Client: The target is a CENP-V/GFA domain-containing protein from Pseudomonadota: MEARCQCGQLSARLPGPSAVVIACHCSDCQRRSGAPFGVLAYYPEDRVGITGEATRYVRPTATGGTFETFFCPRCGSTVYARAGKHPTSIGIAVGAICDPTYPAPVRSVWEQSRHDWVVIPEPAQHFPQGRS

The starting antibody Fv, numbered sequentially along its heavy (HC) and light (LC) chains, is: VH: EVKLVESGGGLVKLGGSLKLSCAASGFKFSHYFMSWVRQTPEKRLELVAAIYPGGNYAYYPDTVKGLFTISRDNAKNTLYLQMSRLKSEDTALYYCTRLDPDIKYGIWIDYWGQGTSVTVSS VL: DIVLTQSTSSLSASLGDRVTITCRASQDISKYLSWYQQRPDGTVKLLIYYASNLHSGVPSRFSGSGSGTDYSLTITNLEQEDIATYFCQQNFDQLAITFGGGTKLEIK

The two are predicted to dock like this:
Amino acid sequence: MEARCQCGQLSARLPGPSAVVIACHCSDCQRRSGAPFGVLAYYPEDRVGITGEATRYVRPTATGGTFETFFCPRCGSTVYARAGKHPTSIGIAVGAICDPTYPAPVRSVWEQSRHDWVVIPEPAQHFPQGRS
Amino acid sequence: EVKLVESGGGLVKLGGSLKLSCAASGFKFSHYFMSWVRQTPEKRLELVAAIYPGGNYAYYPDTVKGLFTISRDNAKNTLYLQMSRLKSEDTALYYCTRLDPDIKYGIWIDYWGQGTSVTVSS
Amino acid sequence: DIVLTQSTSSLSASLGDRVTITCRASQDISKYLSWYQQRPDGTVKLLIYYASNLHSGVPSRFSGSGSGTDYSLTITNLEQEDIATYFCQQNFDQLAITFGGGTKLEIK
Repeated sequence: MEARCQCGQLSARLPGPSAVVIACHCSDCQRRSGAPFGVLAYYPEDRVGITGEATRYVRPTATGGTFETFFCPRCGSTVYARAGKHPTSIGIAVGAICDPTYPAPVRSVWEQSRHDWVVIPEPAQHFPQGRS
Repeated sequence: EVKLVESGGGLVKLGGSLKLSCAASGFKFSHYFMSWVRQTPEKRLELVAAIYPGGNYAYYPDTVKGLFTISRDNAKNTLYLQMSRLKSEDTALYYCTRLDPDIKYGIWIDYWGQGTSVTVSS
Repeated sequence: DIVLTQSTSSLSASLGDRVTITCRASQDISKYLSWYQQRPDGTVKLLIYYASNLHSGVPSRFSGSGSGTDYSLTITNLEQEDIATYFCQQNFDQLAITFGGGTKLEIK
């Protein structure tokens, strides 16, 4: 299974579908994805093989850690992300997998900023903010 | 209180089939990954199947792939395990288990049923 | 294939004792390790997840530690109800879960 940018030079080899698929409606995930919400699939970092060149963007989070986004410098597609507080976990952009059979989100977080026409289907758990 | 109650175990002949059930209560069943874990007569624990909350994805280790089928009915809060072409090594106590996923901590079993016994005889 | 080894299969201790049960992984599992208690009647309960996090309702006399390949479960002030077999379990590969062979704890 592969995630890749539009041009293909930045890619990630995946061991299969993730059990941890999160839809996030926060403003940062909306701006990062360029869509009304972002979807990341989380994997153990050691199980993901990254190839190609990425540009790294780093932002602080509300909890005092960092969030790193990695996108292709050629075509602009975001492929993966890391949270500084979870150094063994890597988030893969589900759109970069580009597989309509990929598992649905198990959680929908930051729904307080969800667009009212966006519906994340059951059985995802829904949260106004993060999981608490 | 989370409660998982297995049923459908029993004595079955080599090459036979058996369907296990697990009735779940005390939580929103449809929100959770579910799995079957067996304990062999040698007391070893083995995962035999796991299923996503929607029921459209499942994981099987190679030992049972193509032989066992996990399924769920979210309307009835019930988990199933269809076993086929049973061998003597499938003799075990079969536990229904619930899994909890997390970005930081991964996915682990947080609740177990009491188990249902399967004996495969010649 | 991640193999978990519990080198001690059986342990005897007295009430009130402190005991430590070990689990070694065949590779670095980055704290993706849980501990389970199986009582003699077959009841199984989660004790610890992510190497050191105490599951809700578990007494504080249970604690977990470790990183990399080496993990341990510690029980202080041992009580009669702690007679059980203790299993470690890895979830480094998410749903591809494997278990240690177990450590049976007996009170003498």

Consultant: Every structure and binding outcome here is computed by a prediction model rather than measured.

Client: LC Phe92 rests against target Pro44, Asp46 and Arg47. What does mutating it to Tyr do?

Consultant: The modelled interface improves, and this becomes the running best. Tyr keeps that packing and adds a hydrogen bond to target Asp46, probably because its hydroxyl suits this charged patch.

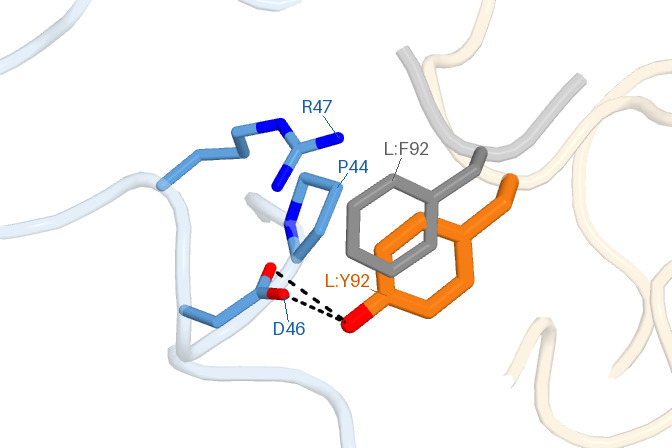
LC Phe92 to Tyr beside target Pro44, Asp46 and Arg47, with the old side chain gray, the new orange and target residues blue. Throughout, dashed lines are the polar contacts of just the one model drawn; the text counts only contacts that most of the models share.

Client: Next come HC Tyr57 to Arg and LC Asp93 to Met. The tyrosine touches target Pro17, Tyr102 and Pro103 and bonds to Thr101's backbone; the aspartate forms a salt bridge with target Arg47.

Consultant: Predicted binding is about level, so the running best stays. Arg preserves the Thr101 bond and Pro103 contact, while Met lies against Arg47. New hydrogen bonds elsewhere may offset the losses.

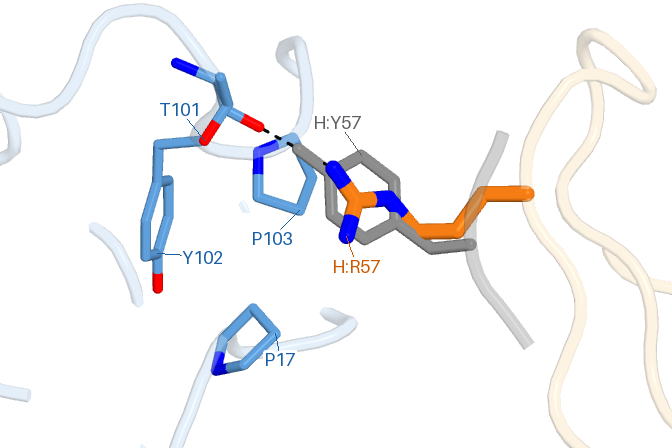
HC Tyr57 to Arg, with target Pro17, Thr101, Tyr102 and Pro103.

Client: What about HC Phe33 to Trp with HC Tyr52 to Pro? Phe33 contacts target Ala19 and Val106. Tyr52 covers target Ser18, Ala19 and Pro103, hydrogen bonding to the first two through their backbone.

Consultant: That design is a far poorer predicted binder. Trp touches Ala19 and Pro103 but misses Val106, and Pro makes no lasting contact. Losing the tyrosine plausibly hurts, though Trp may contribute.

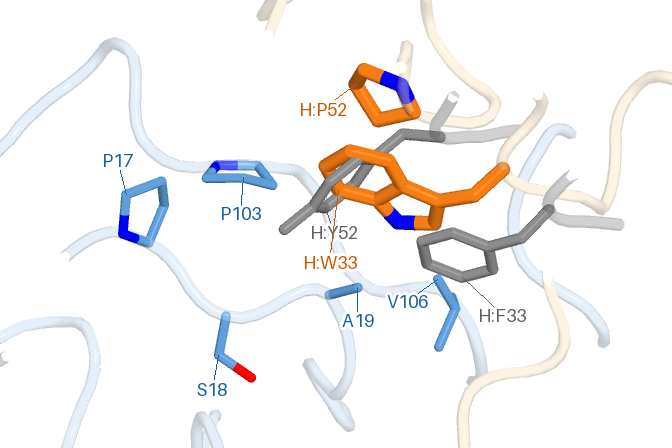
HC Phe33 to Trp and Tyr52 to Pro, with target Ser18, Ala19, Pro103 and Val106.

Client: Suppose HC Tyr52 goes to Ser, and HC Gly54, which grazes target Pro123, goes to Ala?

Consultant: It is much less likely to bind, by the model. No reliable binding arrangement emerges, so there are no contacts to interpret. Ser may be too small to replace the ring.

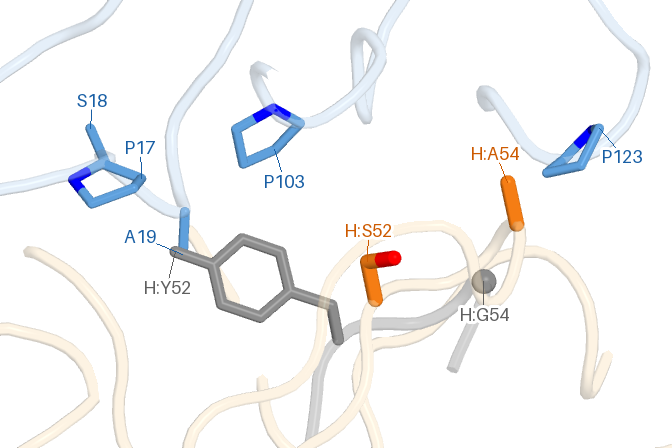
HC Tyr52 to Ser and Gly54 to Ala, with target Ser18, Ala19, Pro103 and Pro123.

Client: And HC Phe33 to Leu with LC Gln94 to Ser? The glutamine hydrogen bonds to target Ser18 and the backbone of Ala19 and Tyr42.

Consultant: The modelled interface deteriorates sharply, and the antibody's placement becomes uncertain. Both mutations shrink side chains around target Ala19, and either could be responsible.

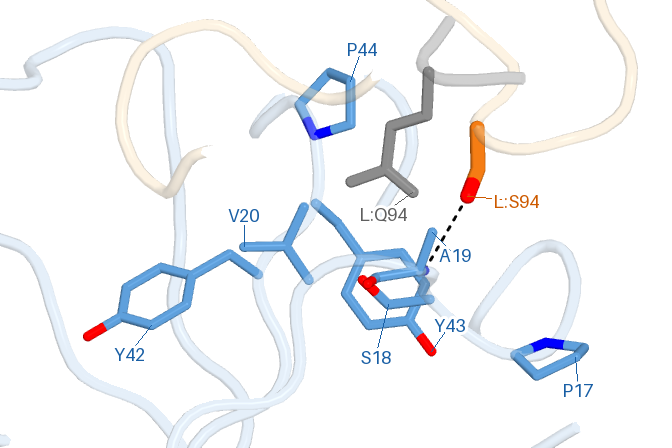
LC Gln94 to Ser, with target Ser18, Ala19 and Tyr42.

Client: How about HC Tyr52 to Val, with LC Tyr92 back to Phe, removing the hydroxyl that meets target Asp46?

Consultant: This is a much poorer predicted binder, again without a trustworthy complex. The starting design accommodates LC Phe92, which makes HC Val52 the likelier cause.

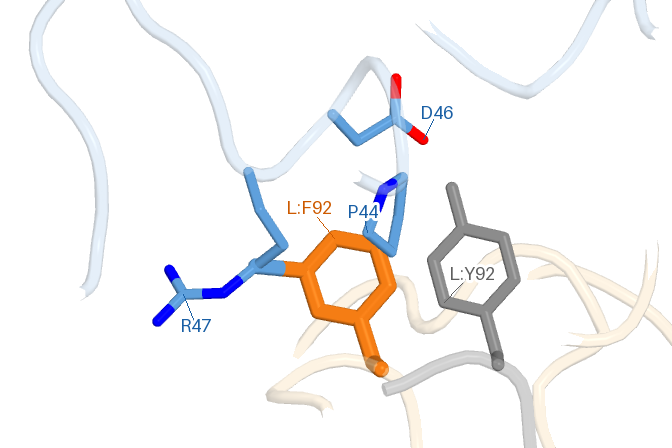
LC Tyr92 to Phe, with target Pro44, Asp46 and Arg47.

Client: LC Leu95 sits against target Ala19. What if it becomes Ile?

Consultant: By the model, the design is less likely to bind. Ile has no consistent target contact, and HC Tyr52 loses its bond to Ala19's backbone. Branching nearer the main chain may fit badly here.

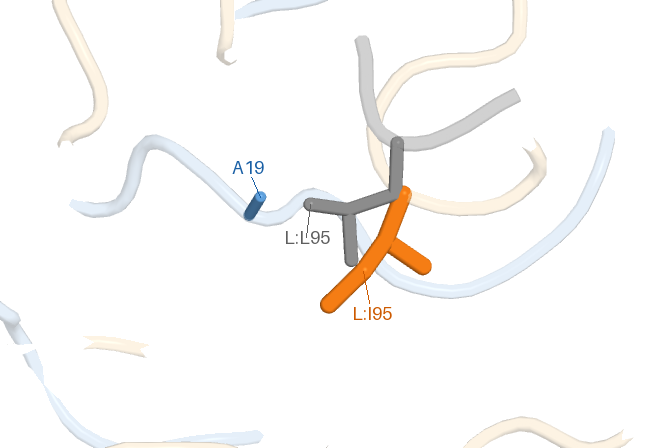
LC Leu95 to Ile, with target Ala19.

Client: Now HC Ser30 to Ile and HC Lys104 to Ile. The serine just brushes target Glu122 and Pro123; the lysine leans on target His86.

Consultant: Together they give a better predicted binder, our new running best. Ile30 packs against Glu122 and Pro123, Ile104 keeps the His86 contact, and HC Asp102 gains a salt bridge to target Arg107. Added nonpolar contact may help, but neither mutation can be credited alone.

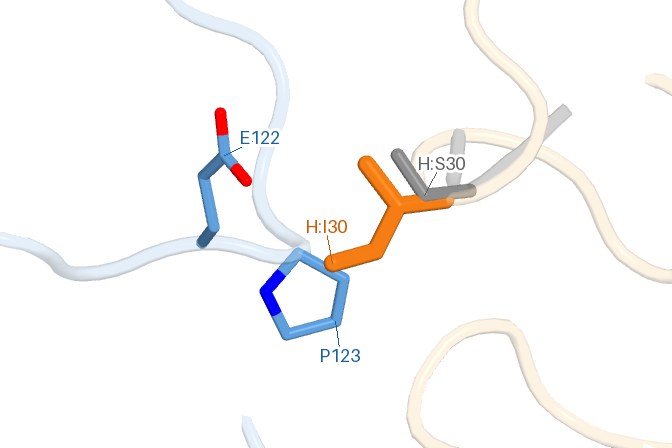
HC Ser30 to Ile, with target Glu122 and Pro123.

Client: What follows from HC Pro101 to Ile plus HC Ile107 to Val? Pro101 touches target Val106, and its backbone bonds to target Arg107 and Arg131. HC Ile107 skims target Ala19.

Consultant: The modelled interface improves, and both mutations join the running best. Ile101 packs against Val106 and Arg107 and keeps the Arg131 bond, while Val107 remains marginal. Broader packing may outweigh losing the Arg107 hydrogen bond and HC Asp102's salt bridge, though the two mutations' effects cannot be separated.

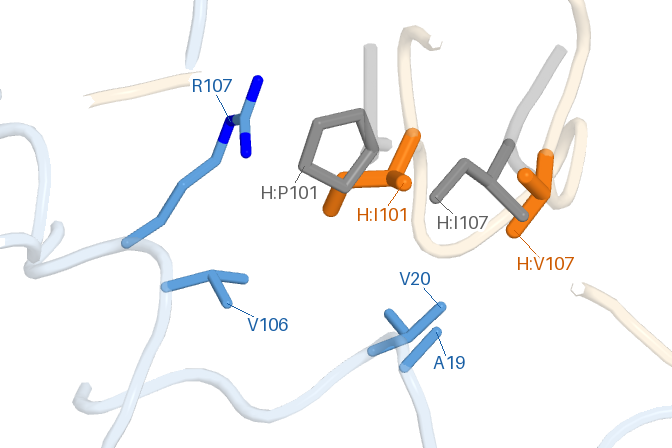
HC Pro101 to Ile and Ile107 to Val, with target Ala19, Val106 and Arg107.

Client: Consider HC Tyr52 to Phe with HC Asp102 to Ser. Tyr52 now bonds only to target Ser18's backbone, and Asp102 hardly reaches target Val20 and Arg131.

Consultant: The design is about as likely to bind, by the model, and is not adopted. Phe loses the hydrogen bond but still covers Ser18, Ala19 and Pro103, while Ser bonds to target Ser132's backbone. The ring seems to matter more than its hydroxyl.

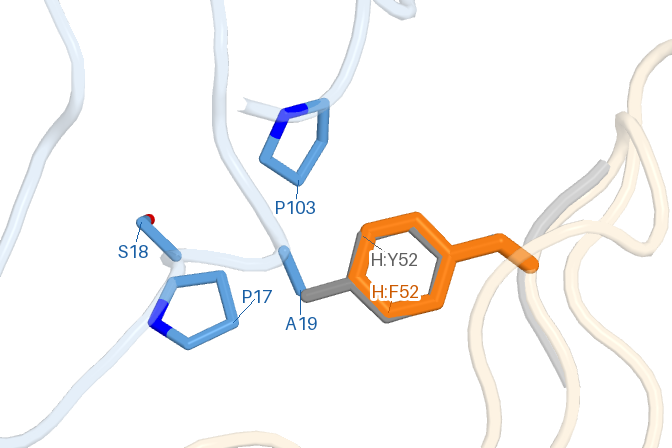
HC Tyr52 to Phe, with target Ser18, Ala19 and Pro103.

Client: And HC Tyr52 to Asn alone, at that same patch?

Consultant: The result is a poorer predicted binder. Asn scarcely reaches target Pro103, and HC Tyr57 loses its bond to target Thr101. This single mutation supports the idea that the patch needs a broad ring.

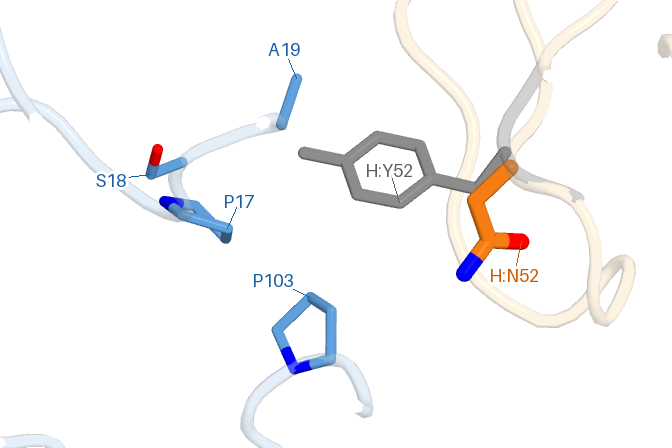
HC Tyr52 to Asn, with target Ser18, Ala19 and Pro103.

Client: What if HC Asp102 to Ser accompanies LC Asp93 to Tyr, giving up the salt bridge with target Arg47?

Consultant: The modelled interface holds steady, as does the running best. Ser again bonds to target Ser132. Tyr93 lies against target Pro44, Asp46 and Arg47 and bonds to Asp46, but LC Tyr92 loses Pro44 and Arg47. One ring apparently takes over from its neighbor.

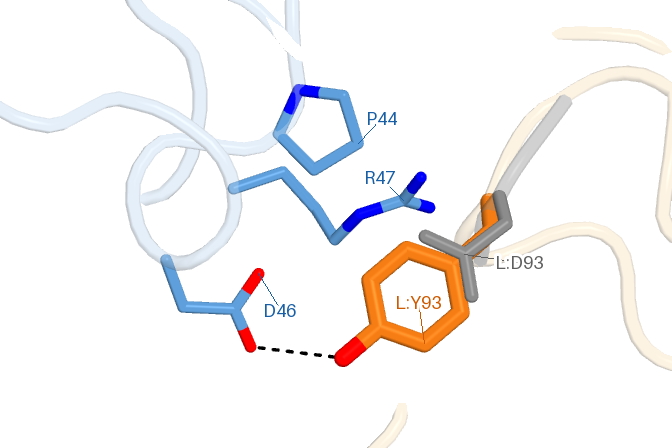
LC Asp93 to Tyr, with target Pro44, Asp46 and Arg47.

Client: LC Ser30 touches target Thr88. How does Asp fare there?

Consultant: It is a comparable predicted binder and is not carried forward. Asp keeps the contact and adds a hydrogen bond to Thr88, perhaps gaining no more than it pays to shed water.

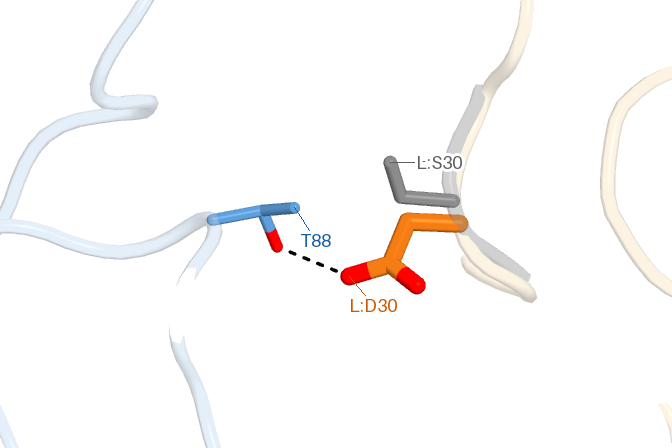
LC Ser30 to Asp, with target Thr88.

Client: And LC Tyr92, with its packing and bond to target Asp46, to Trp?

Consultant: The modelled interface deteriorates. Trp still covers target Pro44, Asp46 and Arg47, but the Asp46 bond disappears, as does LC Gln27's bond to Arg47. With Phe also trailing Tyr, the hydroxyl looks more useful than extra bulk.

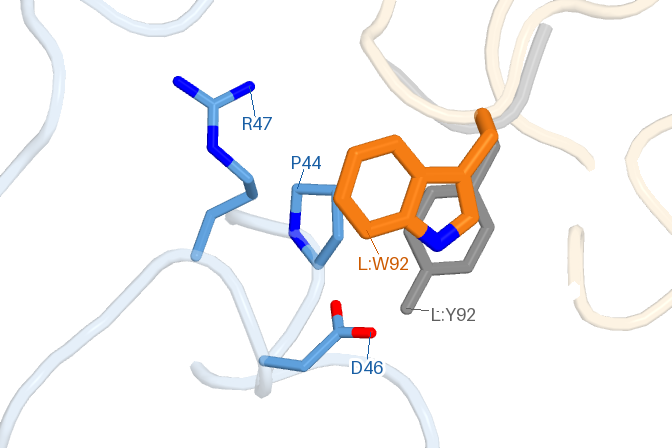
LC Tyr92 to Trp, with target Pro44, Asp46 and Arg47.

Client: Take HC Tyr52 to Asp with HC Ile101 to Phe. They currently contact target Ser18, Ala19 and Pro103, and target Val106, Arg107 and Arg131, respectively.

Consultant: The model makes this far less likely to bind. Phe keeps its site and also reaches target Val20, but Asp holds no stable contact. The missing ring at HC 52 is the likelier problem, although Phe101 is untested alone.

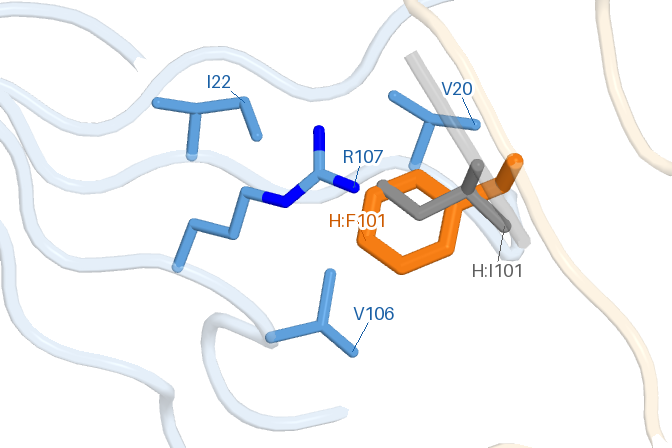
HC Ile101 to Phe, with target Val20, Val106 and Arg107.

Client: What about HC Phe33 to Lys, at target Ala19 and Val106, with HC Gly54 to Ser, at the edge of target Pro123?

Consultant: Here the modelled interface deteriorates greatly. Lys only grazes Ala19, and Ser meets Pro123 while HC Pro53 loses it. A charge probably suits Phe33's nonpolar patch poorly, and Ser may crowd the loop.

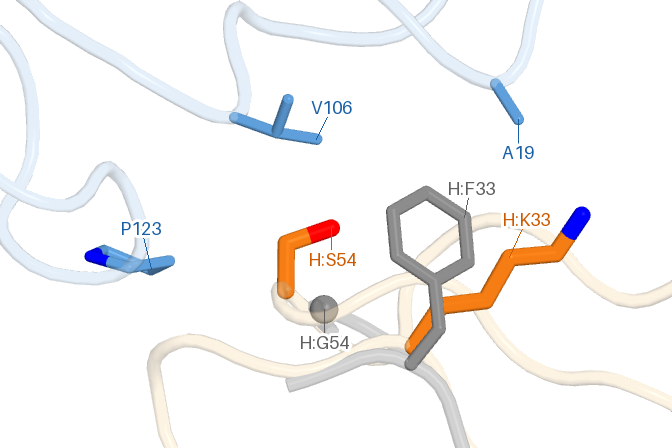
HC Phe33 to Lys and Gly54 to Ser, with target Ala19, Val106 and Pro123.

Client: Which design is best overall, and what does this target want?

Consultant: The best carries LC Tyr92 and HC Ile30, Ile101, Ile104 and Val107. It is a far better predicted binder than the start, with a confidently modelled interface: VH: EVKLVESGGGLVKLGGSLKLSCAASGFKFIHYFMSWVRQTPEKRLELVAAIYPGGNYAYYPDTVKGLFTISRDNAKNTLYLQMSRLKSEDTALYYCTRLDIDIIYGVWIDYWGQGTSVTVSS VL: DIVLTQSTSSLSASLGDRVTITCRASQDISKYLSWYQQRPDGTVKLLIYYASNLHSGVPSRFSGSGSGTDYSLTITNLEQEDIATYFCQQNYDQLAITFGGGTKLEIK

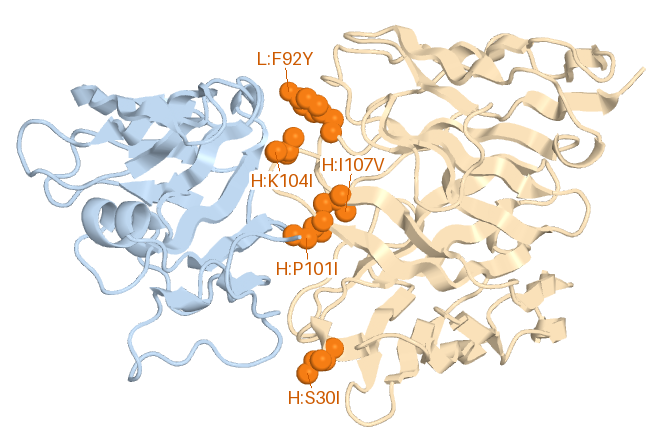
The final complex, with the target pale blue, the binder pale orange and side chains differing from the start as orange spheres.

Consultant: The predictions favor an aromatic ring at HC 52 over target Ser18, Ala19 and Pro103, Tyr at LC 92 to reach target Asp46, and Leu at LC 95 against target Ala19. They also favor Ile at HC 30, 101 and 104, against target Pro123, Val106 and His86 respectively, though each comes with a second mutation. HC Asp100 pairs with target Arg107 and Arg131, but is never varied.

HC Phe33, HC Gly54 and LC Gln94 look safest retained, on evidence from paired mutations only. HC 57, HC 102, LC 30 and LC 93 appear more tolerant. The predictions argue against Trp at LC 92, Ile at LC 95 and, most consistently, small nonaromatic residues at HC 52.